Q: The target is ribosome-associated inhibitor A from Vibrio, and the binder is a 67-residue minibinder.

Target sequence: MKVNITGKNINITSAIRTHIESKFKKLEKWQVDIISCQACFSEEPNKQMKFEAVITVPKGKLVASAVHEDLYAAVNEVEQKLERQLNKLRHKPEARRAEKLEPEEIEAE

Starting design: SRIARLRRRHRRIKRRIKRIAAILIALVRRRYGSGEEAKRRIEKIVDAKLALSFAASDFFEELVAAQ

Backbone model:
């Protein structure tokens, strides 16, 4: 899966690119058509790194972010957040008919 | 617990990787200063450090999952 990766004041090295693409490949298992994937690393105060990703699917955009000193942890957390959102999309057609109304508003986080 | 021991070993390995990279970067700066050649070599060391750290973290996640 191709991820368009940018860095604010951070050099996106081969190791970083390979790692992000490898972790985000897991997202393909949810069988949702992913139109595009864009990600950004930015530097935060106190040696923290923010990793932010937006994936575009036919029904809209899924967004996740995380802040860690450890780039590995930031990428991993964002991937897991996106997985949970994709999982909700796959399960939601059935749940939408039965019990959709309240759970969707919780996703604001 | 077994998971706690694995996490401690993982942190120790990551610290060792970071220390080795810092030593190499210091040597490059001593030899080549702060010019473009030094920058190129330091970028390779940082990339190698990240690749090794990521591989170690992947392996430790695998070990934890096997518990």

How does this design sit on the target?

A: The structures and binding outcomes described here all come from computational prediction, not measurement. The binder lies against the target mainly through its second helix. Its Asp47 hydrogen-bonds to target Thr13 and the backbone of Ala15, and its Leu50 rests on target Ile16. Binder Phe54 nestles among target Ala15, Ile16, His19, Leu71 and Tyr72.

Further along, binder Ser57, Asp58 and Glu61 gather around target Tyr72. Both acids hydrogen-bond to that tyrosine and form salt bridges with target Lys23, and Glu61 also reaches target Asn76. From the first helix, binder Lys14 pairs with target Asp70. This design is the initial template, meaning the best so far, on which each mutant is built and against which it is judged.

Q: What happens with tyrosine in place of Leu50 and lysine in place of Ala55 in the binder?

A: Predicted affinity increases greatly, and this mutant becomes the template. Where leucine meets only target Ile16, tyrosine spans Ile10, Ile16 and Leu71. Binder Asp47 also gains a hydrogen bond to the backbone of target Ser14. Position 55 makes no lasting contact before or after, so fuller coverage of a hydrophobic patch by the ring is the likely explanation, though the two mutations are not separated.

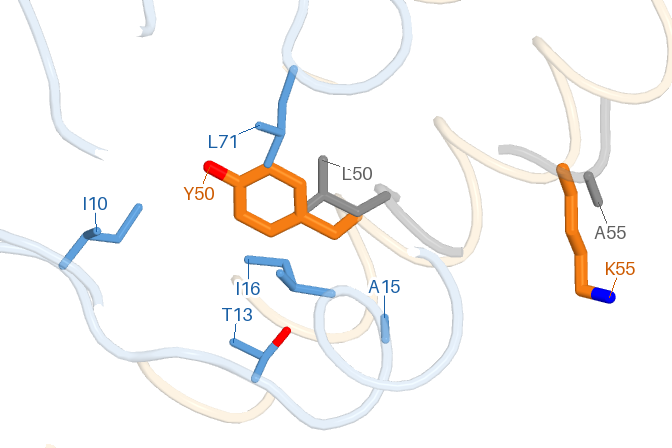
Tyrosine in place of Leu50 and lysine in place of Ala55, with old side chains gray, new ones orange, and target residues including Ile10, Ile16 and Leu71 blue. The close-ups each come from a single predicted structure, whose polar contacts are dashed; only those that persist from model to model count as bonds in the text.

Q: What about phenylalanine in place of both Asp47 and Tyr50?

A: A large loss is predicted, with no reliable placement of the binder. Phenylalanine cannot reproduce the aspartate's hydrogen bonds to target Thr13, Ser14 and Ala15. That may matter more than removing the hydroxyl at binder position 50, where the ring remains.

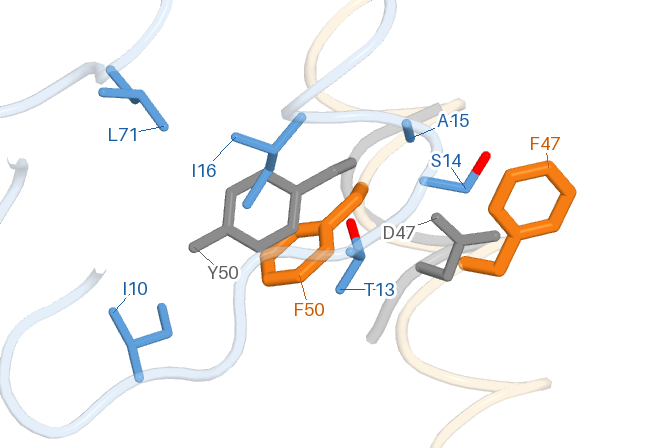
Phenylalanine in place of Asp47 and Tyr50, overlaid on the template's pose beside target Thr13, Ser14, Ala15 and Ile16.

Q: And tyrosine in place of Lys18, with glycine in place of Phe54?

A: This pair is expected to reduce affinity sharply, and the binding mode becomes uncertain. Binder Lys18 has no stable partner on the target, whereas Phe54 fills the middle of the interface. Glycine removes that packing and may also loosen the helix.

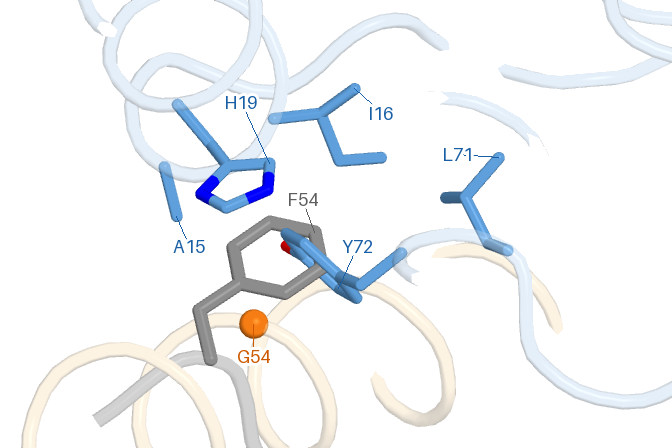
Glycine in place of Phe54, with target Ala15, Ile16, His19, Leu71 and Tyr72.

Q: How does tyrosine fare in place of both Ser57 and Glu61?

A: Predicted affinity falls steeply, and no dependable complex emerges. Both original residues lie against target Tyr72, where two added rings may be too crowded. The charge that pairs binder position 61 with target Lys23 also disappears.

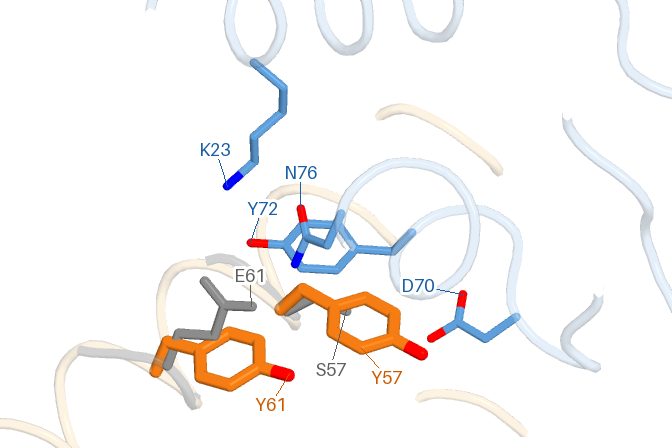
Tyrosine in place of Ser57 and Glu61, overlaid on the template's pose near target Lys23, Tyr72 and Asn76.

Q: What of tyrosine in place of Phe54 and valine in place of Ser57?

A: They are predicted to be very harmful, leaving the binder's position unresolved. The added hydroxyl may fit poorly where phenylalanine sits among target Ile16, Leu71 and their neighbors. Valine, branched close to the backbone, may also be awkward beside target Tyr72.

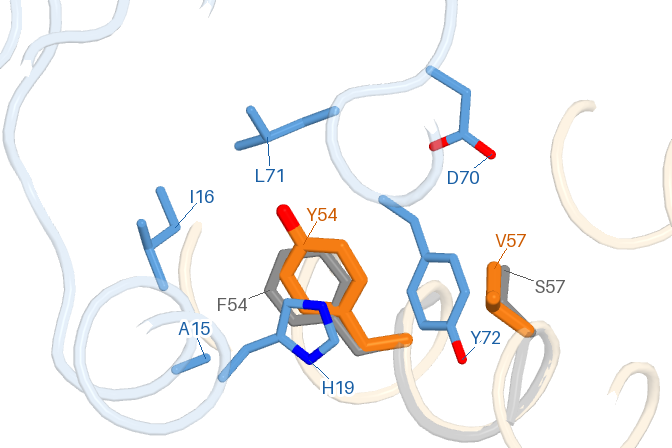
Tyrosine in place of Phe54 and valine in place of Ser57, overlaid on the template's pose with target Ile16, His19, Leu71 and Tyr72.

Q: Suppose the binder has aspartate in place of Ser57 and leucine in place of Asp58?

A: The predicted loss is large, with no trustworthy arrangement to inspect. Leucine cannot keep the salt bridge to target Lys23 or the side-chain hydrogen bond to target Tyr72. The new acid at binder position 57 might also be repelled by target Asp70.

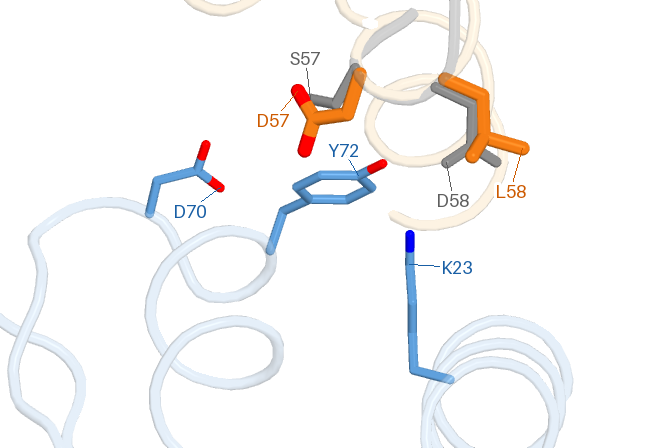
Aspartate in place of Ser57 and leucine in place of Asp58, overlaid on the template's pose near target Lys23, Asp70 and Tyr72.

Q: What follows from leucine in place of both Asp47 and Ala51?

A: Modelled affinity drops a long way, and the binder finds no definite seat. Leucine resembles aspartate in shape but cannot accept hydrogen bonds from the target backbone. Binder Ala51 only grazes target Ala15, and there may be little room for more bulk.

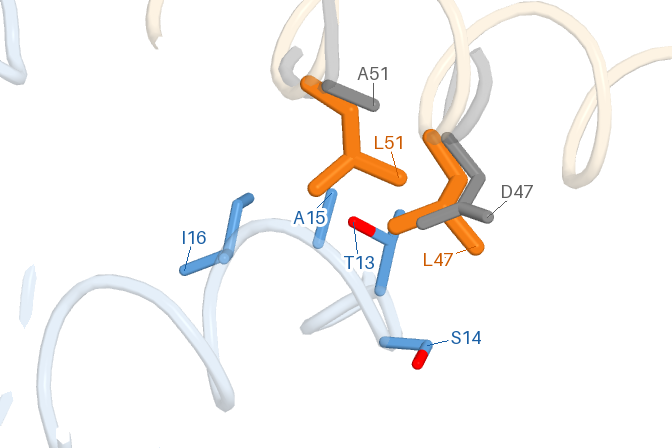
Leucine in place of Asp47 and Ala51, overlaid on the template's pose beside target Thr13, Ser14 and Ala15.

Q: And arginine in place of Tyr50, with methionine in place of Glu61?

A: Affinity is expected to be much lower, and the new contacts cannot be read reliably. The chemistry seems mismatched at both sites: arginine brings charge to hydrophobic target Ile16 and Leu71, while methionine removes the charge facing target Lys23.

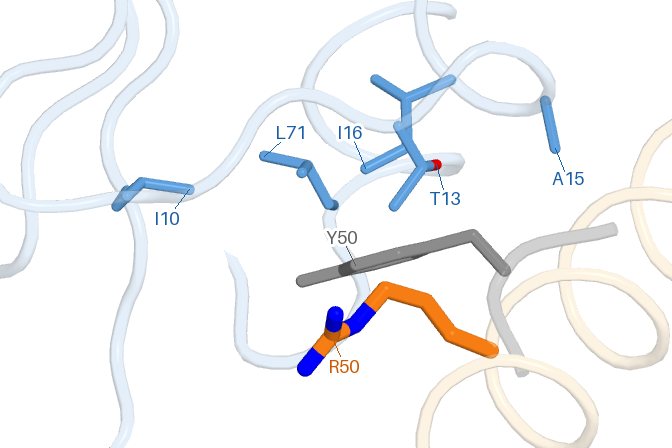
Arginine in place of Tyr50, with target Ile10, Ile16 and Leu71.

Q: How about isoleucine in place of Phe54 and asparagine in place of Ser57?

A: Predicted affinity decreases greatly, with no clear docking. Isoleucine is hydrophobic but probably cannot match the ring's reach from target Ala15 to Tyr72. Asparagine, bulkier than serine beside that tyrosine, may contribute too.

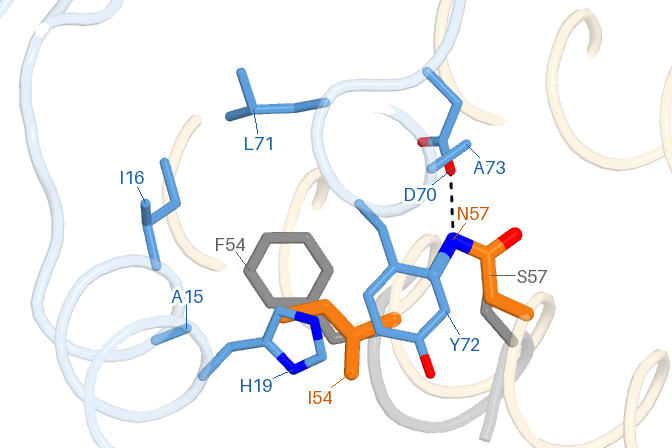
Isoleucine in place of Phe54 and asparagine in place of Ser57, with target Ala15, Ile16, His19 and Tyr72.

Q: What do serine in place of Asp47 and methionine in place of Ser57 do?

A: They bring a heavy predicted loss and an ill-defined complex. Serine can hydrogen-bond, but being short and uncharged it may not replace aspartate at target Thr13, Ser14 and Ala15. Methionine puts a long chain where a small one meets target Tyr72.

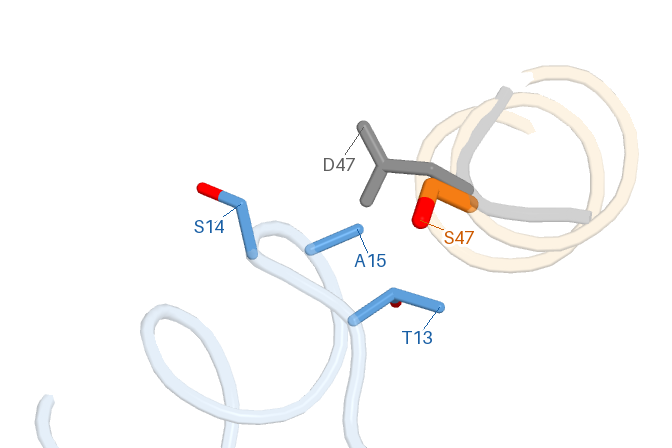
Serine in place of Asp47, overlaid on the template's pose beside target Thr13, Ser14 and Ala15.

Q: And threonine in place of Ser57, with asparagine in place of Glu61?

A: This mutant is predicted to bind far more weakly, in no settled orientation. Asparagine cannot form glutamate's salt bridge with target Lys23 and may fall short of target Asn76. Threonine adds only a methyl group near target Tyr72, but its share of the loss is unknown.

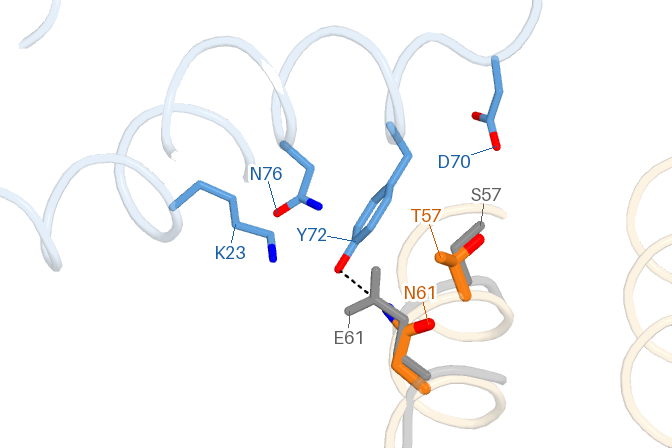
Threonine in place of Ser57 and asparagine in place of Glu61, with target Lys23, Tyr72 and Asn76.

Q: What about leucine in place of Asp47 and glutamate in place of Asp58?

A: Computed affinity decreases sharply, and the binder cannot be placed with confidence. Glutamate keeps the charge facing target Lys23, so suspicion falls on losing the hydrogen bonds of binder Asp47. Still, the longer acid could disturb the fit against target Tyr72.

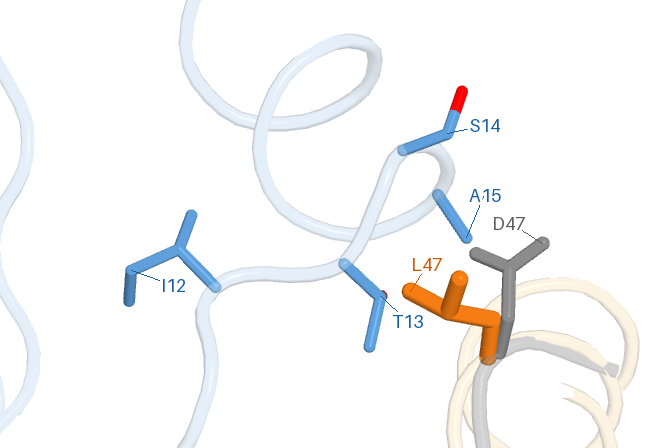
Leucine in place of Asp47, overlaid on the template's pose with target Ile12, Thr13, Ser14 and Ala15.

Q: What comes of glutamate in place of Ser34 and valine in place of Ala56?

A: The pair is expected to enhance affinity, and both mutations join the template. Binder position 34 lies in a loop and position 56 in the second helix. Neither touches the target consistently before or after, so the contacts do not explain the gain.

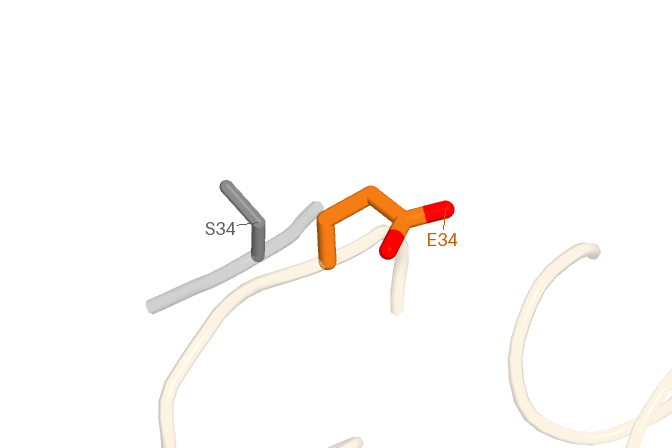
Glutamate in place of Ser34, with no target residue near enough to show.

Q: And alanine in place of Glu43, with leucine in place of Glu61?

A: Predicted affinity decreases, so the template stays. Leucine lies against target Tyr72 but gives up the salt bridge to Lys23 and the hydrogen bonds to Tyr72 and Asn76, suggesting that packing does not replace these polar links. Binder position 43 also loses a faint contact with target Asn11.

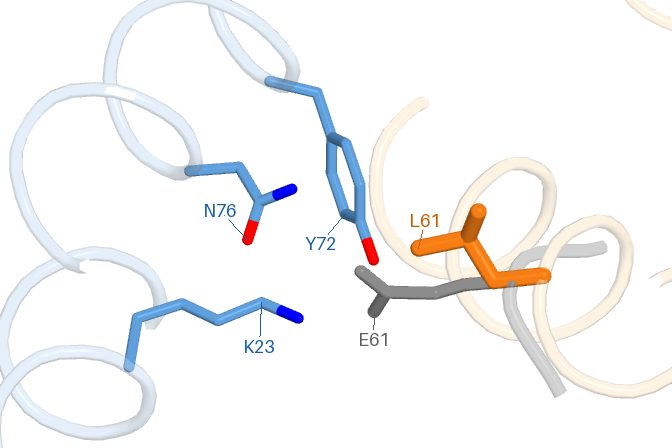
Leucine in place of Glu61, with target Lys23, Tyr72 and Asn76.

Q: How do leucine in place of Asp47 and tyrosine in place of Ala51 fare?

A: They are predicted to be strongly harmful, and no credible binding geometry results. The aspartate's hydrogen bonds are again unavailable, and tyrosine may crowd target Ala15, which alanine merely brushes.

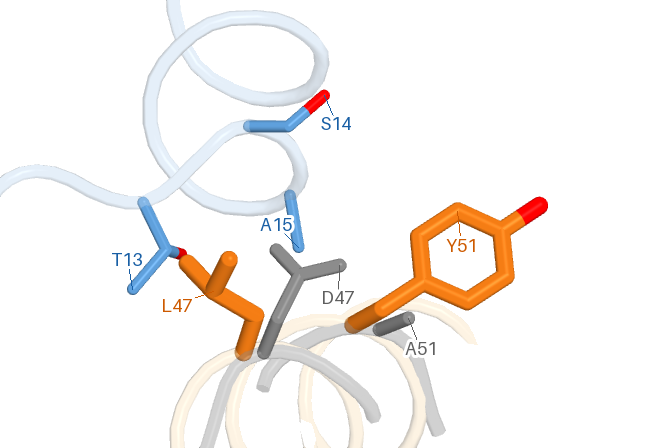
Leucine in place of Asp47 and tyrosine in place of Ala51, overlaid on the template's pose near target Thr13, Ser14 and Ala15.

Q: What happens with phenylalanine in place of Glu43 and leucine in place of Tyr50?

A: There is a large predicted loss. Phenylalanine trades a glancing contact with target Asn11 for packing against Thr13. Leucine keeps target Ile16 but loses Leu71, and binder Asp47 loses its bond to the backbone of target Ser14. This mirrors the first mutant, supporting the inference that binder Tyr50 matters.

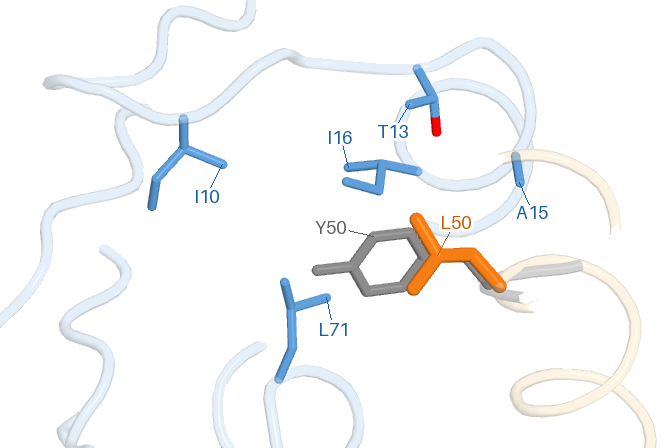
Leucine in place of Tyr50, with target Ile10, Ile16 and Leu71.

Q: And isoleucine in place of Tyr50, with glutamate in place of Ala51?

A: These are expected to reduce affinity greatly. Isoleucine touches target Ile16 but not Leu71, while glutamate presses against target Ala15. Binder Asp47 loses its hydrogen bonds to target Thr13, Ser14 and Ala15, perhaps because the mutations shift this end of the helix.

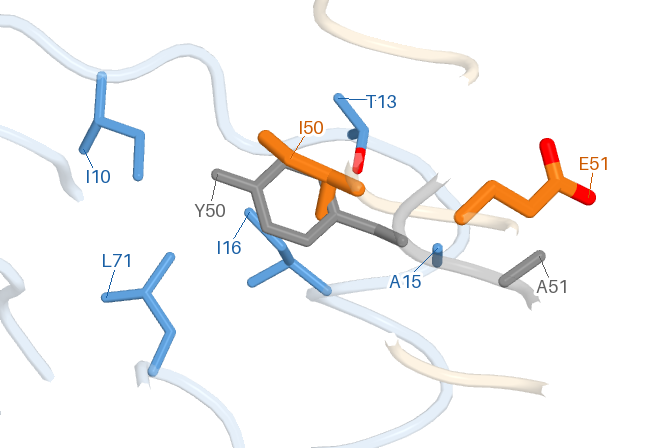
Isoleucine in place of Tyr50 and glutamate in place of Ala51, with target Thr13, Ala15, Ile16 and Leu71.

Q: Which design is best overall?

A: It is the template carrying Glu34, Tyr50, Lys55 and Val56. Its predicted affinity is far above that of the starting design, and its interface is modelled with confidence.

Final design: SRIARLRRRHRRIKRRIKRIAAILIALVRRRYGEGEEAKRRIEKIVDAKYALSFKVSDFFEELVAAQ

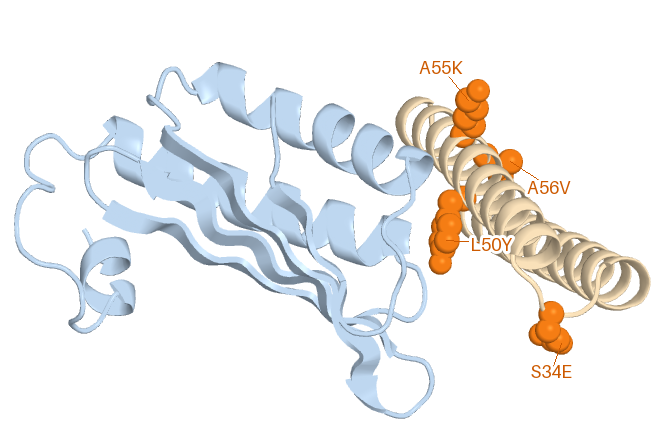
The final complex, with the target pale blue, the binder pale orange and side chains that differ from the start as orange spheres.

Q: What does this target want from a binder?

A: The predictions favor a helix with an aromatic center and acidic flanks. Binder Tyr50 covers target Ile16 and Leu71, while binder Phe54 sits among target Ala15, Ile16, His19 and Tyr72. On one flank, binder Asp47 appears to cap the target helix beginning at Ser14, where exposed backbone amides suit a negative charge. On the other, binder Asp58 and Glu61 engage target Lys23 and Tyr72, with a small serine at binder position 57. Binder Lys14 pairs with target Asp70, though no mutant tests it.

The predictions disfavor removing those acids, replacing either ring, or enlarging binder positions 51 and 57. Because every mutant carries two mutations, each single-position preference remains an inference.